The target is a DUF6292 domain-containing protein from Rhodococcus.

Target sequence: MSSRRRRAHDSADFDVSNEPGFRRYIEAVSASVGADLEHVHFTFCAEGAEGPASEAYIAVPRLRDAFPGREVALLWVPSGGWQLAVETSSTEDMIVLGSTTGSPVPQPSAVRALCEDYLHPSPR

Starting nanobody, numbered sequentially along its chain: QVQLVESGGGLVQAGGSLRLSCAASGFTLGNYIMRWYRQAPGKEREWVAAISYGSGSTYYADSVKGRFTISRDNAKNTVYLQMNSLKPEDTAVYYCNVIKFTGGGTARLYWGQGTQVTVSA

Folding the sequences together gives this model.
Amino acid sequence: MSSRRRRAHDSADFDVSNEPGFRRYIEAVSASVGADLEHVHFTFCAEGAEGPASEAYIAVPRLRDAFPGREVALLWVPSGGWQLAVETSSTEDMIVLGSTTGSPVPQPSAVRALCEDYLHPSPR
Amino acid sequence: QVQLVESGGGLVQAGGSLRLSCAASGFTLGNYIMRWYRQAPGKEREWVAAISYGSGSTYYADSVKGRFTISRDNAKNTVYLQMNSLKPEDTAVYYCNVIKFTGGGTARLYWGQGTQVTVSA
């Protein structure tokens, strides 16, 4: 019975096809990784609409101790889910440290797990 | 090619005001999240303010809330930081920044060269 609690907390459906649902999802991920909303930046673009695609950027300041002087952030795009990345230089792509797999809209706890590998790295 | 050029820094007495500008080229500024950072000598770069895409929601670090205002003018492709009630602790080089997502799900962070703000007691 205790192993069946995922429905109440981990299996919540998120509808990222509209702005309120996308906002809810990004805020849930932000909370799960311990980022304040002031570190959350996103744009929403409905499928087929003009403008840049939906995307999100969540700075994760508590990971910056592992990468002094560099921005560390979670990046989200509709086609690829979440990537944890670190800044290099102003004219180069950020280096991807790790990514979520499977669904492009994983549960917020899966995104937290990605970050936790870099707070307390363990042998893999 | 993306470029960001900050201006408007200078020397000001505590309690004074400055308005910083960040002129963007190579992209349409209003389609991106624009941010201000600052770096004092010997310290890490710290985030100051951001303005989001679309409606232009604004966000501020606690240390500047109520004193600084970020805004943008899409017709001039420029973002601003109005700094009021300046304190010596605000002395830093101020940088503007844009996040541009690239193909493959990663991003680039572009920085300007910075503009010096010095607040004397």
């Amino acid at each position: 019975m205790s192993s069946r609690r995922r429905r109440a907390h981990d299996s919540a459906d998120f509808d990222v096809s509209n702005e309120p649902g996308f906002r809810r999802y990004i805020e849930a991920v932000s909370a799960s990784v311990g980022a304040d909303l002031e570190h959350v930046h996103f744009t929403f673009c409905a499928e087929g609409a003009e403008g840049p695609a939906s995307e999100a950027y969540i700075a994760v300041p508590r990971l910056r101790d592992a990468f002094p002087g560099r921005e560390v952030a979670l990046l989200w795009v509709p086609s690829g889910g979440w990537q944890l990345a670190v800044e290099t230089s102003s004219t180069e792509d950020m280096i991807v440290l790790g990514s979520t797999t499977g669904s492009p809209v994983p549960q917020p706890s899966a995104v937290r797990a990605l970050c936790e590998d870099y707070l307390h790295p363990s042998p893999r | 090619q993306v470029q960001l050029v900050e201006s408007g820094g200078g020397l000001v007495q505590a309690g004074g005001s400055l308005r910083l500008s960040c002129a963007a080229s190579g992209f349409t500024l209003g389609n991106y999240i624009m941010r201000w950072y600052r770096q004092a000598p010997g310290k890490e770069r710290e985030w100051v303010a951001a303005i989001s895409y679309g409606s232009g929601s604004t966000y501020y670090a606690d240390s500047v809330k109520g004193r600084f205002t970020i805004s943008r003018d899409n017709a001039k492709n420029t973002v601003y930081l109005q700094m009021n009630s300046l304190k010596p602790e605000d002395t830093a080089v101020y940088y503007c920044n844009v996040i541009k997502f690239t193909g493959g799900g990663t991003a680039r962070l572009y920085w300007g060269q910075g503009t010096q703000v010095t607040v004397s007691a």

All structures and binding outcomes here are computed predictions, not laboratory measurements.

## Step 1: T106W, A107S, Y110F

All three replacements lie in the binder's CDR3 loop. T106 rests against target D93 and A107 against target L75, both hydrogen-bonding to the backbone of target M94, while Y110 only grazes target S90.

For this variant, the predicted interface is far worse, and the starting design remains the baseline. The variant cannot be placed reliably on the target. A bulky tryptophan or polar serine may disturb the pairing with target M94, but the effects cannot be separated.

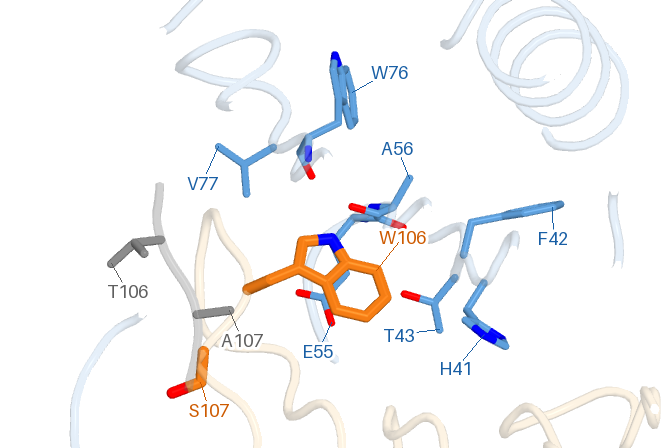
T106W and A107S are overlaid on the earlier pose near target H41, E55 and W76, with old side chains gray, new ones orange and target residues blue. The close-ups each come from a single predicted structure, whose polar contacts are dashed; some don't hold up in repeat predictions, and the text doesn't count them.

## Step 2: Y53T, T106V

Binder Y53, in CDR2, lies against target T43 and P52, and binder T106 contacts target D93 and M94.

The result for predicted binding is a large loss relative to the baseline. No dependable pose emerges. Valine keeps threonine's shape but lacks its hydroxyl, which may matter near target M94, although the change at position 53 could also contribute.

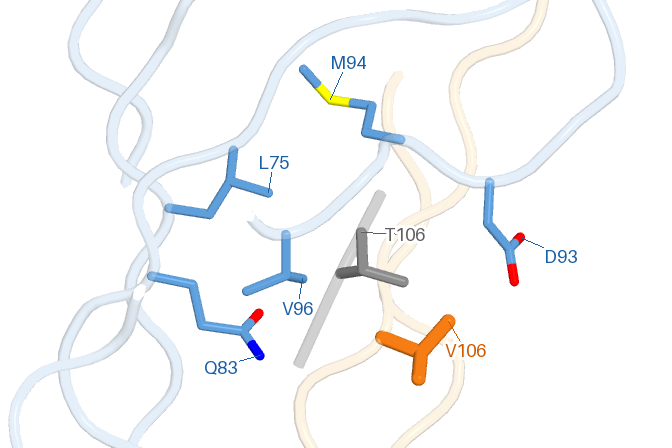
T106V is shown with target L75, Q83, D93 and M94.

## Step 3: Y53S, S55D, G104S

In CDR2, Y53 touches target T43 and P52, while S55 has no stable contact. In CDR3, the G104 backbone hydrogen-bonds to target Q83.

Predicted binding is up, and all three replacements enter the baseline. S53 hydrogen-bonds to target T43, D55 remains unengaged, and S104 only brushes target Q83. Binder R35 and W111 lose their packing against target Y57 and E87, respectively. A small hydroxyl side chain may suit target T43 better than an aromatic ring, though this step does not isolate it.

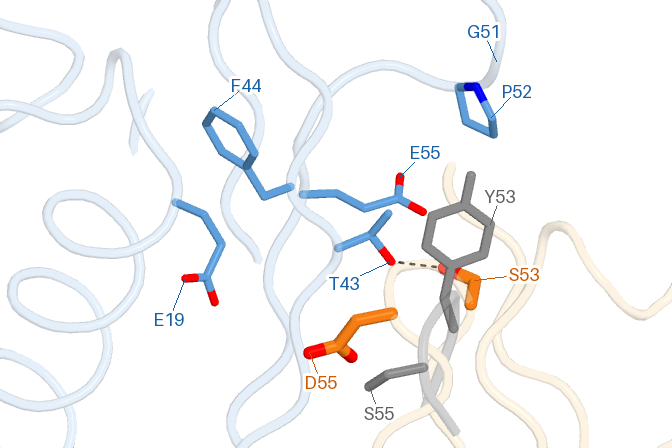
Y53S and S55D are shown with target T43, F44, P52 and E55.

## Step 4: I33A, S52K

Binder I33, in CDR1, sits against target H41, and binder S52, in CDR2, lightly touches target F42.

Against the baseline, the pair lowers predicted affinity and is not kept. A33 still meets target H41, K52 hydrogen-bonds to the target V40 backbone, and the binder N31 backbone gains a bond to target T43. These contacts do not explain the loss.

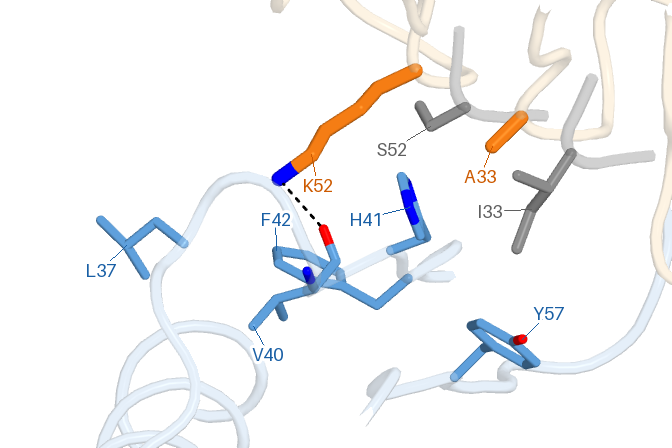
S52K and I33A are shown with target V40, H41 and F42.

## Step 5: R35S, G105L, T106K

Binder R35, in CDR1, forms a salt bridge with target E71. In CDR3, G105 skims target L75, V77 and Q83, and T106 leans on target D93.

This variant is predicted to bind far more loosely than the baseline. L105 settles against target V77, G80 and Q83, and K106 stays on target D93. Target E71 loses both its bridge to position 35 and its hydrogen bond from binder Y37. Disrupting that arrangement plausibly costs more than is recovered by new links from binder R45 to target E71 and binder T102 to target D93.

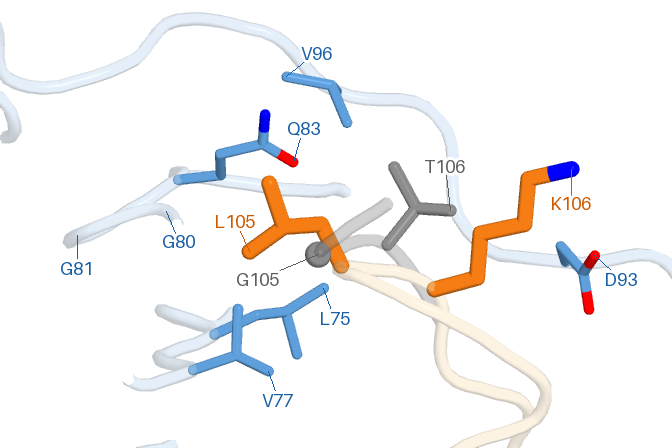
G105L and T106K are shown with target V77, G80, Q83 and D93.

## Step 6: G30S, S52K

Binder G30, in CDR1, has no lasting contact with the target, and binder S52 only grazes target F42.

Predicted affinity is up, and both replacements are carried forward. S30 remains unengaged, while K52 hydrogen-bonds to the target V40 backbone. Lysine's long, amine-tipped side chain is well suited to reaching a backbone carbonyl. However, the same bond appears in step 4, so any benefit seems to depend on the accompanying residues.

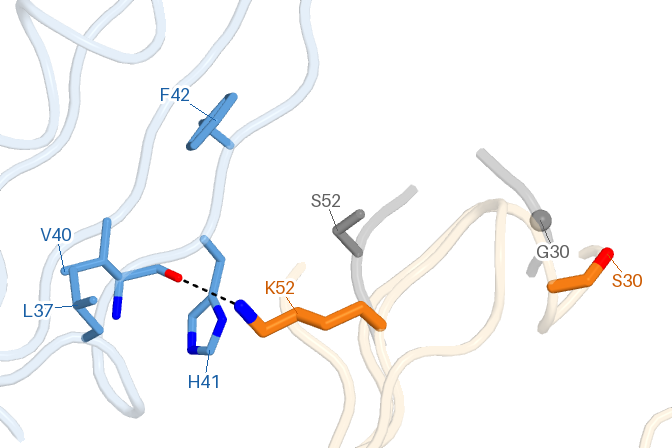
S52K and G30S are shown with target L37, V40, H41 and F42.

## Step 7: F101T, A107N, L109H

In CDR3, F101 covers target E55, A56, Y57, L75 and V77. A107 touches target L75 and pairs backbones with target M94, and L109 contacts target Y57, E71 and E87.

The modelled interface is far worse for this variant than for the baseline, and its position on the target is uncertain. All three replacements put polar groups where nonpolar ones meet the target's strands, probably weakening the packing around target Y57 and L75.

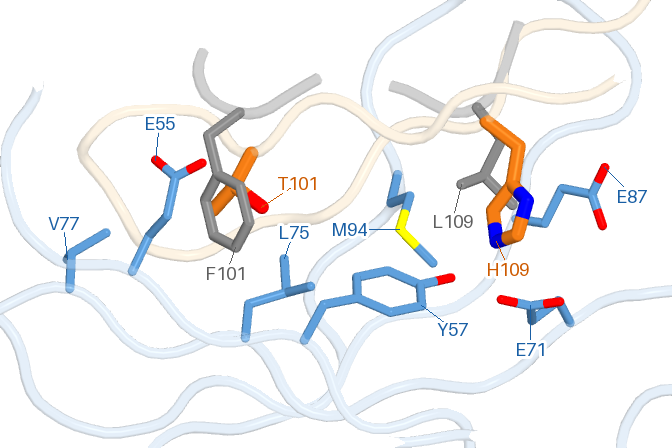
F101T and L109H are overlaid on the earlier pose with target Y57, E71, L75 and V77.

## Step 8: I33H, G54S, S104G, T106N

Binder I33 contacts target H41, and binder T106 touches target D93 and bonds to the target M94 backbone. G54 in CDR2 and S104 in CDR3 have no consistent partners.

Computed binding shows a large loss relative to the baseline. H33 stays against target H41, S54 brushes target F42, and G104 remains free. N106 gives up the threonine's contacts and only grazes target Q83. That detachment is a possible cause, though four simultaneous replacements leave it unproven.

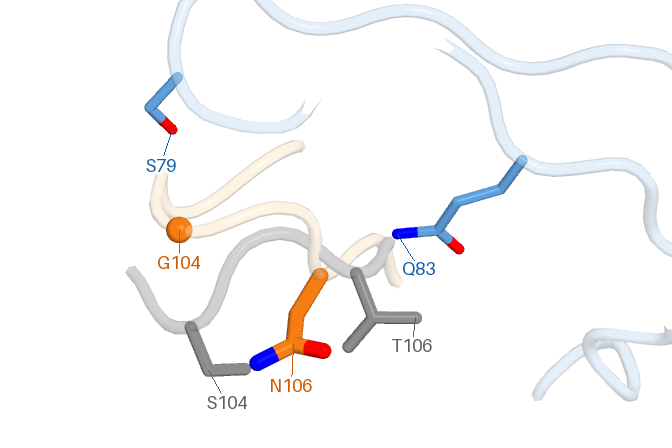
T106N and S104G are shown with target S79 and Q83, with the old binder overlaid on the new pose.

## Step 9: I33Q, I99M, R108K, L109Q

Binder I33 meets target H41. In CDR3, I99 rests on target Y57, R108 touches target E92 and forms a salt bridge with target D93, and L109 contacts target Y57, E71 and E87.

Predicted binding is sharply down from the baseline, and no trustworthy pose is available. Lysine preserves the charge at position 108, but branched hydrophobic residues give way to flexible or polar ones at the other sites, which may loosen the fit around target Y57.

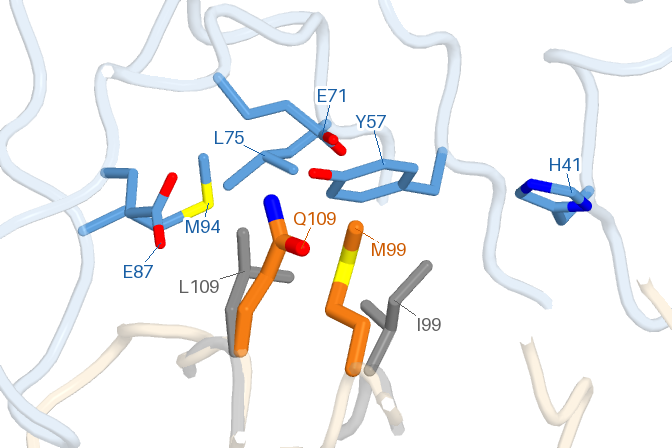
L109Q and I99M are overlaid on the earlier pose with target H41, Y57, E71 and E87.

## Step 10: K52H, I99L, F101L, S104I

Binder K52 bonds to the target V40 backbone, I99 touches target Y57, and F101 spans target E55, A56, Y57, L75 and V77. Binder S104 has no regular partner.

Relative to the baseline, these replacements greatly lower expected affinity. H52 loses the backbone bond, L99 keeps target Y57, and I104 skims target V77. L101 reaches only target E55 and Y57, and binder L109 loses target Y57. Leucine probably cannot cover the surface that a phenyl ring does, and the lost bond may add to the cost.

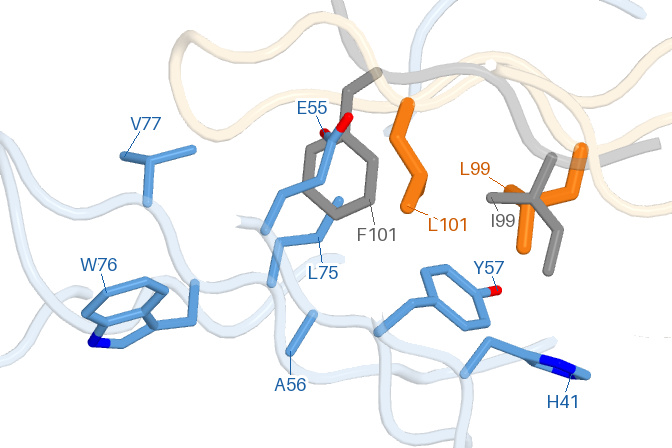
F101L and I99L are shown with target E55, Y57, L75 and V77.

## Step 11: R35S, T106S

Binder R35 pairs with the charge of target E71, and binder T106 contacts target D93 and the target M94 backbone.

The variant is expected to bind much more loosely than the baseline. S106 retains the backbone bond but leaves target D93. As in step 5, binder S35 and Y37 fail to engage target E71, and binder R45 bridges to it instead. Binder W47 gains contact with target H41. The repeated pattern implicates R35S, although it is never tested alone.

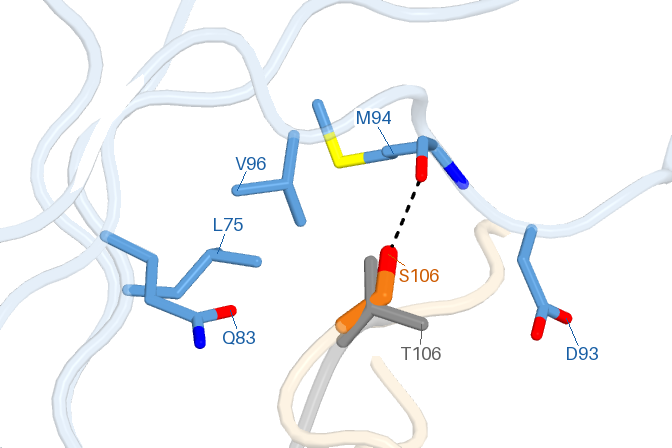
T106S is shown with target Q83, D93, M94 and V96.

## Step 12: I33R, I99M, A107T, R108K

Binder I33 and I99 rest on target H41 and Y57, respectively. Binder A107 meets target L75 and M94, and R108 engages target E92 and D93.

Computed affinity falls far below the baseline, with no reliable placement of the binder. A branched threonine might crowd the backbone pairing at position 107, but there are no new contacts to support that reading.

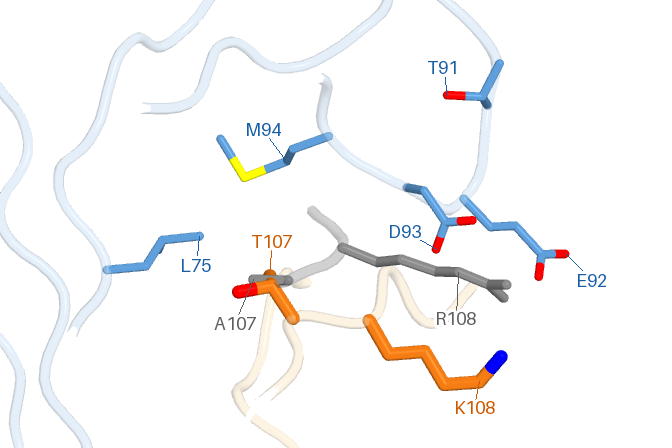
A107T and R108K are shown with target L75, E92, D93 and M94.

## Step 13: I33K, I99G, G105R, T106I

Binder I33 touches target H41, I99 touches target Y57, and T106 contacts target D93 and M94. Binder G105 lies just within reach of target L75, V77 and Q83.

For this variant, the predicted interface is much poorer than the baseline's, and the pose is unresolved. Plausible costs include removing the side chain that meets target Y57 and losing the hydroxyl at position 106.

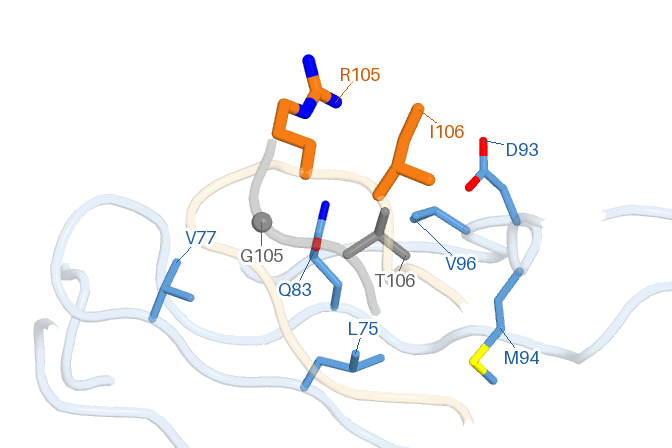
T106I and G105R are shown with target L75, Q83, D93 and M94.

## Step 14: K52R, S104T, A107Y

Binder K52 bonds to the target V40 backbone, S104 is unengaged, and A107 sits against target L75 while pairing with target M94.

The predicted result is a large loss of binding relative to the baseline. R52 trades the backbone bond for contact with target F42, and T104 stays free. Y107 keeps alanine's contacts, reaches target Y57 and bonds to the backbones of target A56 and W76. Binder E44 also gains a salt bridge to target R64. However, binder F101 loses target A56, Y57 and L75, suggesting that the tyrosine competes with it for the same surface.

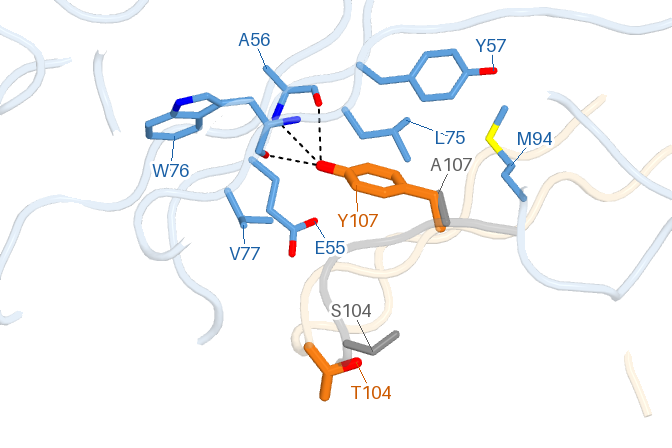
A107Y and S104T are shown with target A56, Y57, L75 and W76.

## Step 15: I33F, A107L

Binder I33 lies on target H41, and binder A107 adjoins target L75 and the target M94 backbone.

Modelled binding is steeply down from the baseline, and the variant has no well-defined pose. Both replacements add hydrophobic bulk at sites already in contact, so crowding at either is a reasonable inference.

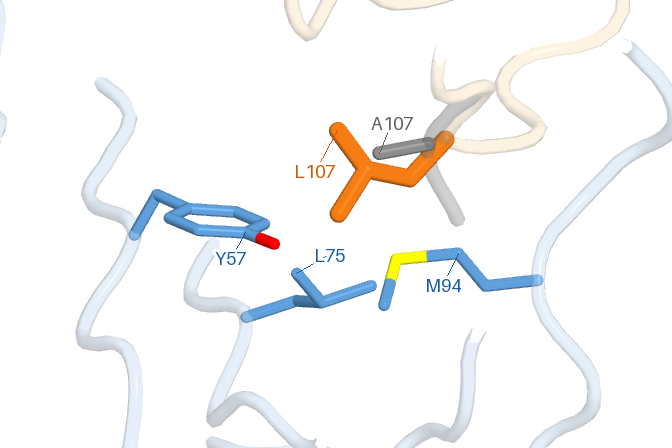
A107L is overlaid on the earlier pose with target Y57, L75 and M94.

## Step 16: N31Y, Y32H, I33A, G103S

In the baseline, N31 and Y32 in CDR1 and G103 in CDR3 make no persistent contacts. Binder I33 touches target H41.

Against the baseline, these replacements raise predicted affinity, and all four are kept. Y31 lies against target P52, and its backbone bonds to target T43. H32 brushes target E55, A33 retains target H41, and S103 stays free. Binder K52 gains hydrogen bonds to target H41 and the target E38 backbone, and the bond from binder S53 to target T43 reappears. Aromatic rings pack well against proline, and alanine may let CDR2 settle closer in this setting, though step 4 shows that I33A does not guarantee a gain.

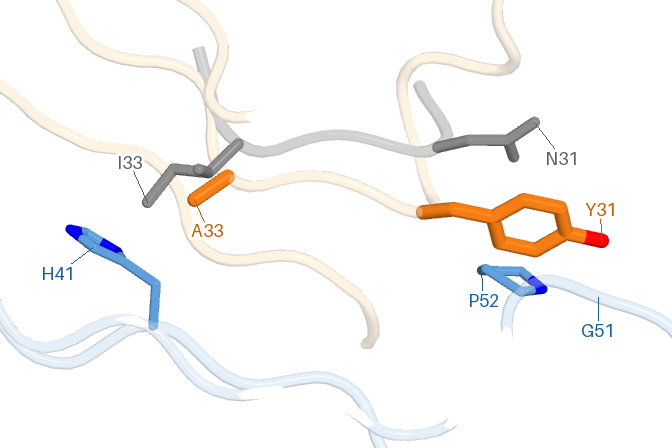
N31Y and I33A are shown with target H41, G51 and P52.

## The resulting design

The step 16 variant is the best overall, with a confidently modelled interface and far better predicted binding than the start. It carries G30S, N31Y, Y32H, I33A, S52K, Y53S, S55D, G103S and G104S.

Final sequence: QVQLVESGGGLVQAGGSLRLSCAASGFTLSYHAMRWYRQAPGKEREWVAAIKSGDGSTYYADSVKGRFTISRDNAKNTVYLQMNSLKPEDTAVYYCNVIKFTSSGTARLYWGQGTQVTVSA

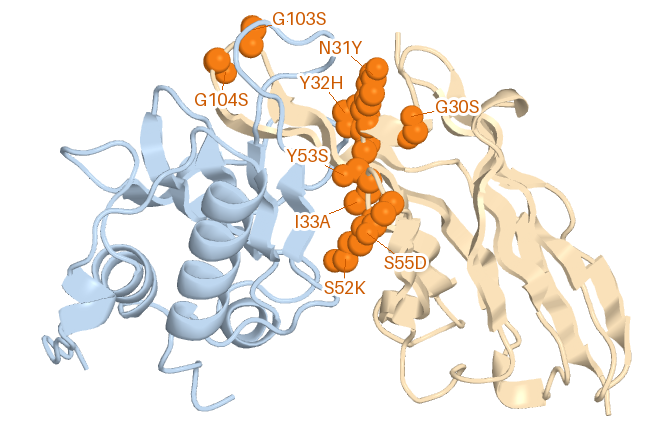
The final complex is shown with the target pale blue, the binder pale orange and side chains that differ from the start as orange spheres.

## What the predictions favor

Because every step combines replacements, preferences at single positions are inferences. The predictions favor a hydrophobic CDR3 surface over target Y57, L75 and V77, built from an aromatic F101, branched I99 and L109, and a small A107 that pairs backbones with target M94. The target's acidic residues are met by positive charges and hydrogen-bond donors: binder R35 and Y37 at target E71, binder R45 and W111 at target E87, and binder R108 at target D93. Of these, the framework residues Y37, R45 and W111 are never varied.

The predicted gains coincide with new CDR1 and CDR2 contacts along target L37 to T43 and at target P52. Here the favored binder has an aromatic residue at 31, lysine at 52 to reach the target backbone, serine at 53, and alanine or isoleucine at 33 depending on its neighbors.

The predictions argue against removing binder R35, shrinking F101, enlarging A107, making L109 polar, or placing aromatic or long polar side chains at 33. Every variant that replaces binder I99, T106 or R108, or exchanges K52 for histidine or arginine, also fares far worse. Added contacts appear to offer little when they come at the expense of the F101 packing or the network around target E71.